# A minibinder against the sheet face of LolB

The target is LolB, an outer-membrane lipoprotein, here from Aquabacterium. The site is a stretch of β-sheet and its adjoining loops, where small side chains lie among long, charged ones.

Target sequence: MPAARRLTRAVLLGTLGVALLGCATPQPPLPEPVASTESVSLQGQLSIKLAAWLDQPARGISAGYFFEGDERSGRIDLMTPLGSQMARVVWQPGRVWLEDGRERREFESLDALSESLFGEALPLRALPWWMQGKPTPALPHQADTGTFGQAGWRIDTRAVNEGRITAERPGSSGQRPVTIRIVSDR

Starting binder, 94 residues: MTEAEEEILKETFGELGEDFVEAYKEFEEFLDSEESDDEEKESRLLEKAFDAFDALLDLAEERGLRSSPGTRILFRVMGLIMYKLRLRRLARRR

Co-folded model of the target and the binder:
């Protein structure tokens, strides 16, 4: 009778030890954005609409967002209407990560991530500036009353004081029309 | 979309609000139908919903309604369409 209890106890301890070691090594947490004087913290709603074009179907997102950082280093969380996180993107020079619930993917740049998600290199790096109603200083721009053009996009800033930005790219022979609308909470 | 939200959209935006409500209902019926894996129909209905959404945001700007409860409902309902579509696509892969 005592020998059977000893064997059972030894097996349980061994199994528990192996399980704990295996479960204790998840993927490391994603890096935090590096703070700078250009860093911003914004939240609100966004939509991206990619029009149907040639044989490509219409695509888009509409989600709540939390954004922190700047053009070189930052994070954006996309939220379901119920408030749960559906995706997180983290970027720093030369490295970009996407988490979407079950998997983490790495990309060399925000352009590469955009190509993977939308089939096009949307100007995700410029969004931290455009969300504030400003052109990115990295590229030339053409100012107009209440709007500006940059990188082939037109950014409407007429409602920026009410937290609204619209960025549009017209269609061309290699690119479909895209509309980005941003509403920041105040 | 609740009946209360539907009423707010219609009261806030009139006929264009009704157009968006109809586009949402048509898309929701499509997601529940046996045709829900028809990519061409999905693309056409999604584009219709986005076009109605864009028209309402333009109207909200014109009428000074950018911060209204109706505008907030627009983003939430459009987000529901995209969320339901994602869930259907994940279920299909499983």
């Amino acid at each position: 009778m005592p020998a059977a209890r000893r064997l059972t106890r030894a097996v349980l301890l061994g199994t528990l030890g192996v399980a704990l070691l295996g479960c204790a090594t998840p993927q490391p947490p994603l890096p935090e954005p590096v703070a700078s004087t250009e860093s911003v913290s914004l939240q609100g709603q966004l939509s991206i609409k990619l029009a149907a074009w040639l044989d490509q179907p219409a695509r888009g997102i509409s989600a709540g967002y939390f954004f922190e950082g700047d053009e070189r280093s930052g994070r954006i969380d996309l939220m379901t209407p119920l408030g749960s996180q559906m995706a997180r993107v983290v970027w720093q020079p030369g490295r970009v990560w996407l988490e979407d619930g079950r998997e983490r993917r790495e990309f060399e740049s925000l352009d590469a991530l955009s190509e993977s998600l939308f089939g096009e290199a949307l100007p995700l790096r410029a969004l931290p500036w455009w969300m504030q109603g400003k052109p990115t200083p990295a590229l030339p721009h053409q100012a107009d009353t209440g709007t500006f053009g940059q990188a082939g996009w037109r950014i409407d800033t007429r409602a920026v004081n009410e937290g609204r930005i619209t960025a549009e790219r017209p269609g061309s022979s290699g690119q479909r029309p895209v509309t980005i609308r941003i509403v920041s909470d105040r | 979309m609740t009946e209360a939200e539907e009423e707010i959209l219609k009261e806030t935006f009139g006929e264009l609000g009704e157009d968006f409500v109809e586009a949402y209902k048509e898309f929701e019926e499509f997601l529940d139908s046996e045709e829900s894996d028809d990519e061409e129909k999905e693309s056409r209905l999604l584009e219709k919903a986005f076009d109605a959404f864009d028209a309402l945001l333009d109207l909200a700007e014109e009428r000074g309604l950018r911060s209204s409860p109706g505008t907030r409902i627009l983003f939430r309902v459009m987000g529901l369409i995209m969320y339901k579509l994602r869930l259907r696509r994940l279920a299909r892969r499983r």

All structures and outcomes here come from computed predictions of the interface, and no affinity has been measured.

The binder lays its third and fourth helices across the sheet. Helix 3 runs from the target's Pro57 past its Lys49 to its Arg181, while helix 4 meets the target's Gln45, Ser62 and Pro81. Each trial makes one replacement in the parent, meaning the best design so far. Residues belong to the binder unless assigned to the target.

## Helix 3 and the target's arginines

The first trial puts valine in place of Glu61, and the prediction is that it helps binding. The glutamate, near the end of helix 3, has no lasting contact with LolB, whereas valine rests against the target's Arg164. Nearby, Leu57 picks up the target's Val183, though Ser43 and Phe50 give up some packing. An arginine has a hydrocarbon stem as well as a charge, and a compact nonpolar neighbour may suit it. Val61 is carried forward.

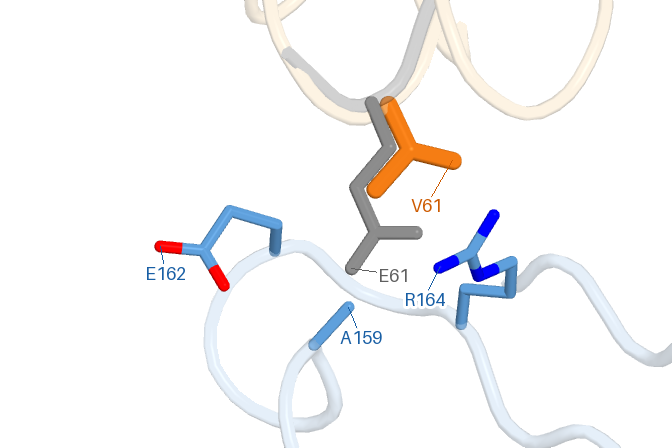
Valine (orange) in place of Glu61 (gray) beside the target's Ala159, Glu162 and Arg164 (blue), with the old binder laid onto the new pose. Only one of the repeated predictions is pictured each time, with dashes for its possible hydrogen bonds; some don't hold up in repeat predictions, and the text doesn't count them.

With glutamate in place of Asp54, the binder is expected to bind less tightly. Either acid lies against the target's Arg181 and forms a salt bridge with it, but Asp58, one turn along helix 3, now loses its own bridge to that arginine. The extra methylene probably disturbs an arrangement in which two short acids share one partner. The parent keeps Asp54.

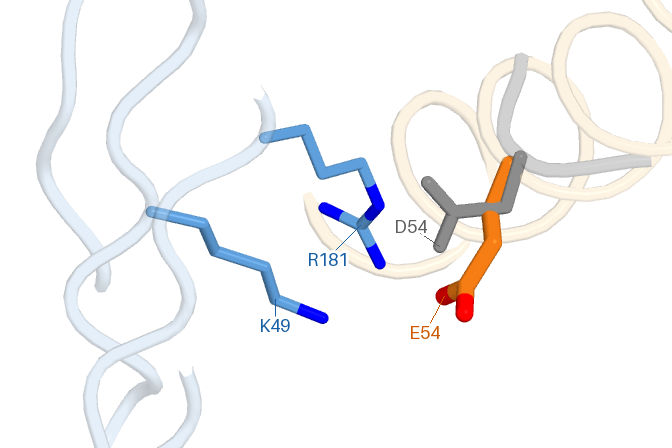
Glutamate in place of Asp54, with the target's Lys49 and Arg181.

## The far end of helix 4

Where leucine stands in place of Arg89, predicted affinity slips. The arginine lies against the target's Pro57 and hydrogen-bonds to the backbone of its Ala58. Leucine instead meets the target's Arg59 and Phe118, the binder shifts, and Phe75 and Met82 each lose a contact. A leucine side chain cannot donate that hydrogen bond, which may help hold the helix in register. Arg89 stays.

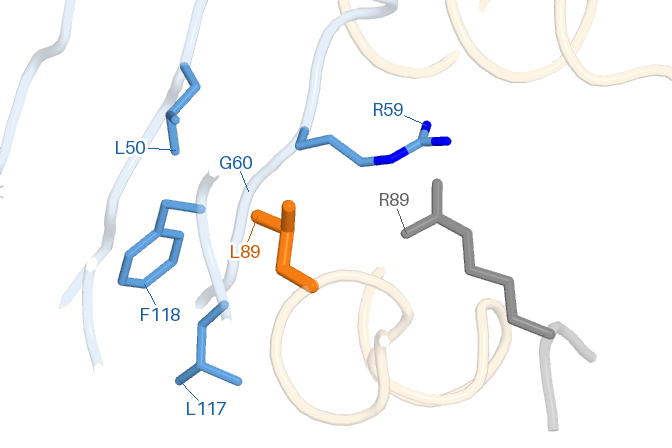
Leucine in place of Arg89 near the target's Arg59, Leu117 and Phe118, with the old binder laid onto the new pose.

## The end of helix 3 and the connecting loop

Alanine in place of Ser67 yields a binder modelled to grip the target less firmly than the parent does. This loop serine only grazes the target's Asp185, and alanine makes no steady contact. So small a difference does not explain the result. The serine is retained.

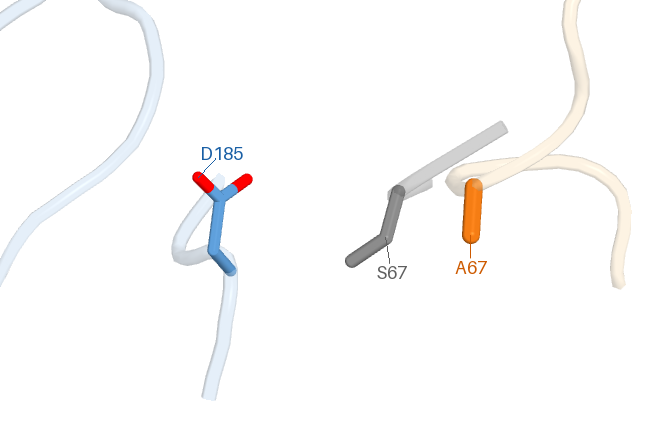
Alanine in place of Ser67, with the target's Asp185.

Alanine in place of Val61 seems, by the computation, to hurt binding. Its methyl group scarcely reaches the target's Arg164, and Leu57 comes off the target's Val183. Phe75 also loses contacts, while Ser43, Phe50 and Tyr83 gain some. Alanine is presumably too small to fill this corner, and the parent is unchanged.

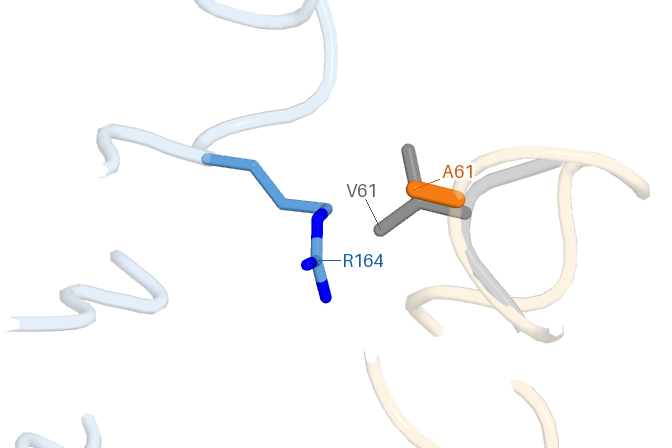
Alanine in place of Val61 beside the target's Arg164, with the old binder laid onto the new pose.

With histidine in place of Val61, the binder is expected to hold on less tightly. Histidine keeps the contact with the target's Arg164, reaches its Ala159 and hydrogen-bonds to its Glu162. The neighbours, however, lose ground: Asp58 no longer bridges to the target's Arg164, and Leu57 and Arg66 leave the target's Val183 and Gly163, respectively. Taken together, the variants suggest that position 61 needs enough nonpolar bulk to reach LolB without displacing adjacent side chains. Valine remains.

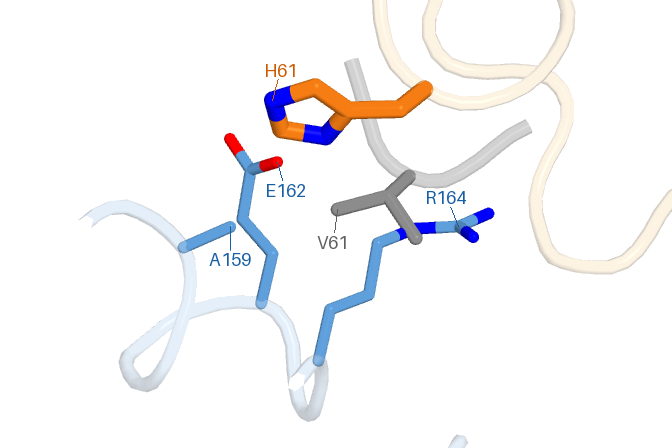
Histidine in place of Val61, with the target's Ala159, Glu162 and Arg164.

Where leucine goes in place of Arg66, computed affinity climbs sharply. From the loop, the arginine hydrogen-bonds to the target's backbone at Glu162 and Ser184 and lies along its Glu162, Gly163 and Val183. Leucine keeps only the packing against the target's Glu162 and Val183. Further off, Ser43, Leu46 and Glu47 gain contacts as helix 4 sheds a few. A plausible reading is that leucine covers this patch without the cost of partly burying a charge near the target's arginines. Leu66 joins the parent.

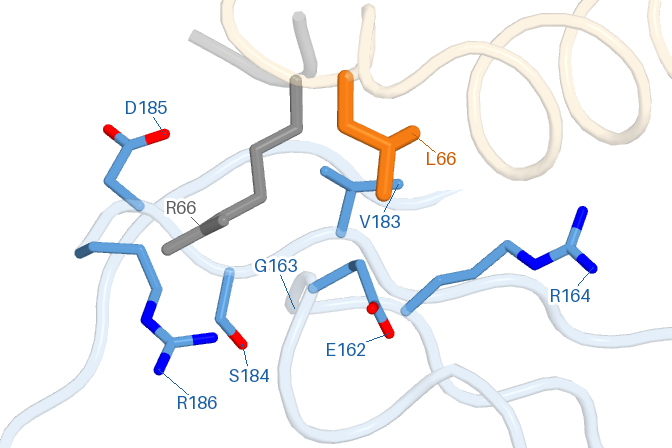
Leucine in place of Arg66, with the target's Glu162, Gly163, Arg164, Val183 and Ser184.

## The helices over the sheet

Arginine in place of Phe75 yields a binder predicted to grip far less firmly than the parent. The phenylalanine on helix 4 sits against the target's Gln45 and Val183. With arginine, the binder cannot be placed reliably, so there are no new contacts to interpret. The likely trouble is a flexible, charged group where a nonpolar ring covers the sheet. Phe75 is kept.

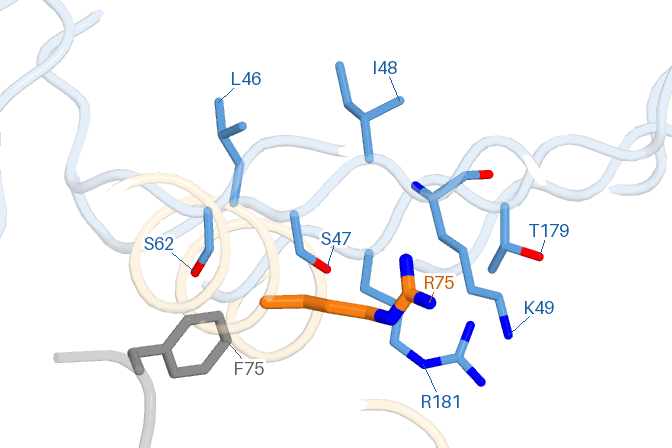
Arginine in place of Phe75 near the target's Ser47, Lys49, Ser62 and Arg181, with the variant laid onto the parent's pose.

Proline in place of Asp54 appears in the model to hurt binding badly. In the present parent, the aspartate forms salt bridges with the target's Lys49 and Arg181. Proline has no stable partner, the binder moves, and Leu46, Glu47 and Phe50 all lose packing. Proline removes both the charge and a backbone amide hydrogen, so it may also distort helix 3. The aspartate stays.

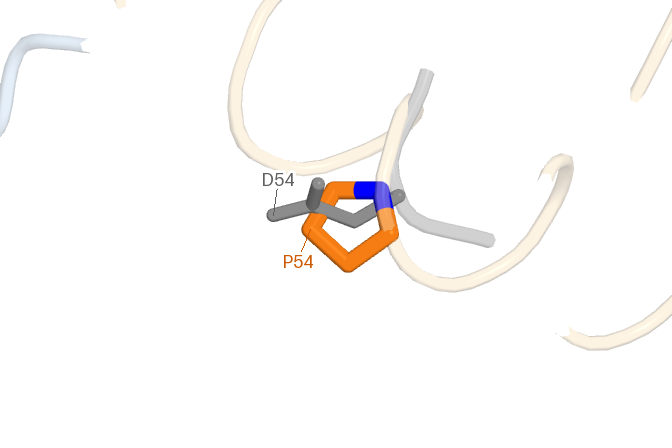
Proline in place of Asp54, with the old binder laid onto the new pose.

With isoleucine in place of Phe50, the binder is expected to bind much less tightly. The ring lies over the target's Lys49 and Gly60, whereas the isoleucine variant finds no dependable position on LolB. Glycine leaves the strand's backbone exposed, and a broad, flat ring probably covers it in a way that a shorter, β-branched side chain cannot. The parent keeps Phe50.

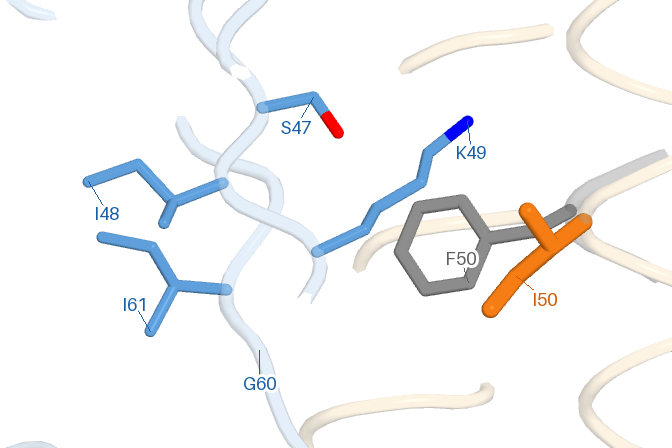
Isoleucine in place of Phe50, with the target's Ser47, Lys49 and Gly60.

Where serine stands in place of Phe75, predicted affinity falls steeply. The ring that meets the target's Gln45 and Val183 is gone, and again the binder's placement is uncertain. Since a small neutral residue and a long charged one both fare poorly, the loss of nonpolar bulk is the simplest common explanation. This replacement is dropped.

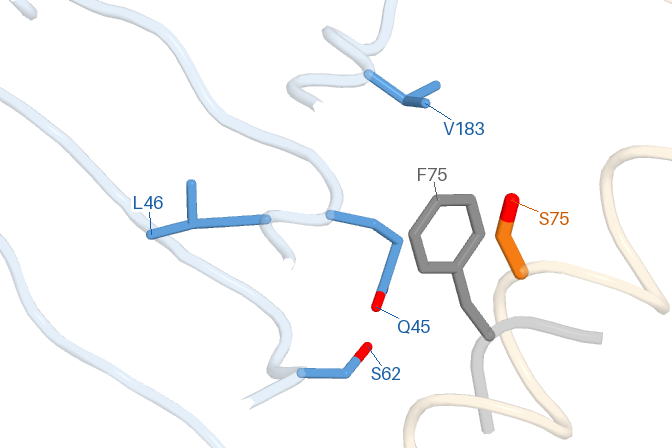
Serine in place of Phe75, with the target's Gln45, Ser62 and Val183.

## The loop beside the target's Val183

Alanine in place of Leu66 yields a binder whose modelled grip is far weaker than the parent's. Alanine only brushes the target's Glu162 and Val183, where leucine packs against both. Leu46, Glu47 and Phe50 lose contacts too, although Phe75 and Arg89 pick up hydrogen bonds. Being uncharged is apparently not enough here, and the side chain must also reach the surface. Leu66 remains.

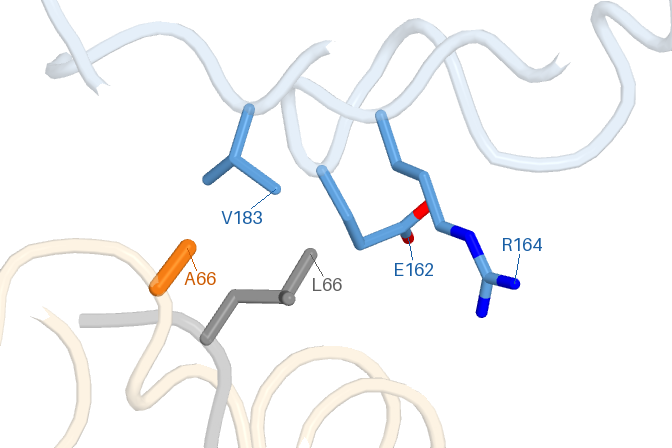
Alanine in place of Leu66, with the target's Glu162, Arg164 and Val183.

## The middle of helix 4

Asparagine in place of Gly79 looks, in the prediction, to help binding. Glycine makes only glancing contact with the target's Ser62 and Pro81. Asparagine hydrogen-bonds to the target's Gln45 and Ser62 and to the backbone of its Ala63, against which it also packs. The surrounding contacts rearrange, with gains for Glu39, Phe50 and Tyr83 and losses for Phe53, Met78 and Met82. A short amide, able to donate and accept hydrogen bonds, seems well matched to this polar gap. Asn79 is carried forward.

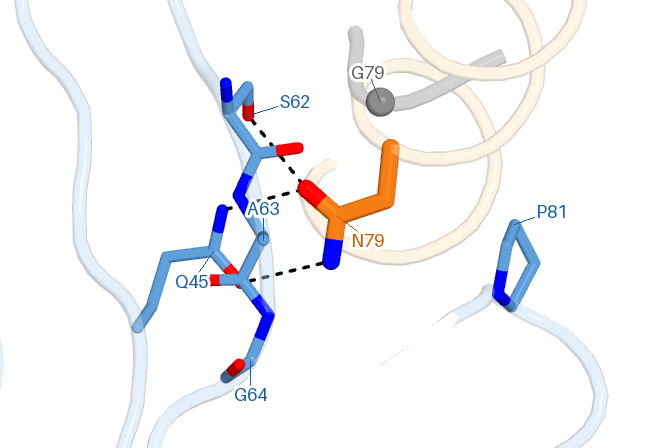
Asparagine in place of Gly79, with the target's Gln45, Ser62, Ala63 and Pro81.

With isoleucine in place of Leu80, the binder is expected to bind about as tightly. Both isomers rest on the target's Pro81, and the other contacts are unchanged. This spot appears indifferent to where the side chain branches. The parent retains leucine.

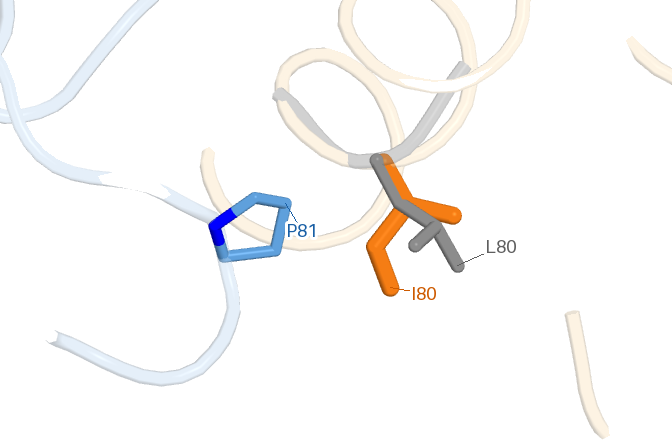
Isoleucine in place of Leu80, with the target's Pro81.

## The early turns of helix 3

Where isoleucine goes in place of Leu46, computed affinity is essentially preserved. Leucine touches the target's Ala58 and Arg59, and isoleucine only the former. Glu47 gains a salt bridge to the target's Lys49 while Phe50 leaves the target's Ser47, changes that may roughly cancel. Leu46 stays.

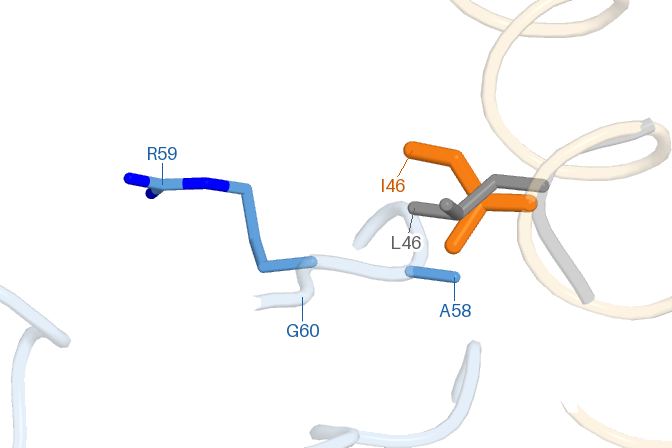
Isoleucine in place of Leu46, with the target's Ala58, Arg59 and Gly60.

## The whole interface

The best design carries Val61, Leu66 and Asn79. It is predicted to bind far better than the starting design, and its interface is modelled with confidence.

Final sequence: MTEAEEEILKETFGELGEDFVEAYKEFEEFLDSEESDDEEKESRLLEKAFDAFDALLDLAVERGLLSSPGTRILFRVMNLIMYKLRLRRLARRR

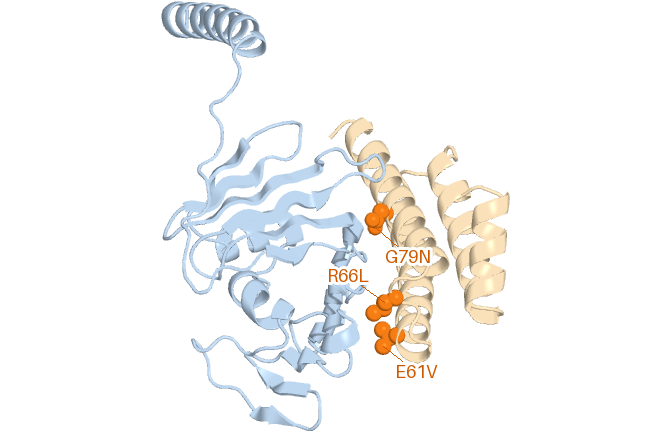
The final complex, with LolB pale blue, the binder pale orange and the side chains that differ from the start as orange spheres.

The predictions favor a binder that sets two phenylalanines on the sheet, Phe50 over the target's Lys49 and Gly60, and Phe75 against its Gln45 and Val183. Short acids at 54 and 58 pair with the target's arginines. Beside them, valine at 61 and leucine at 66 supply nonpolar bulk of a suitable size, while asparagine at 79 meets the polar patch around the target's Ser62. Serine at 67 and arginine at 89 are preferred to the one alternative tried for each, and positions 46 and 80 accept leucine or isoleucine.

The same predictions argue against removing either ring, putting proline or a longer acid at 54, and trimming 61 or 66 to alanine. At those last two positions, they also favor snug nonpolar packing over a larger polar side chain, even one that makes hydrogen bonds.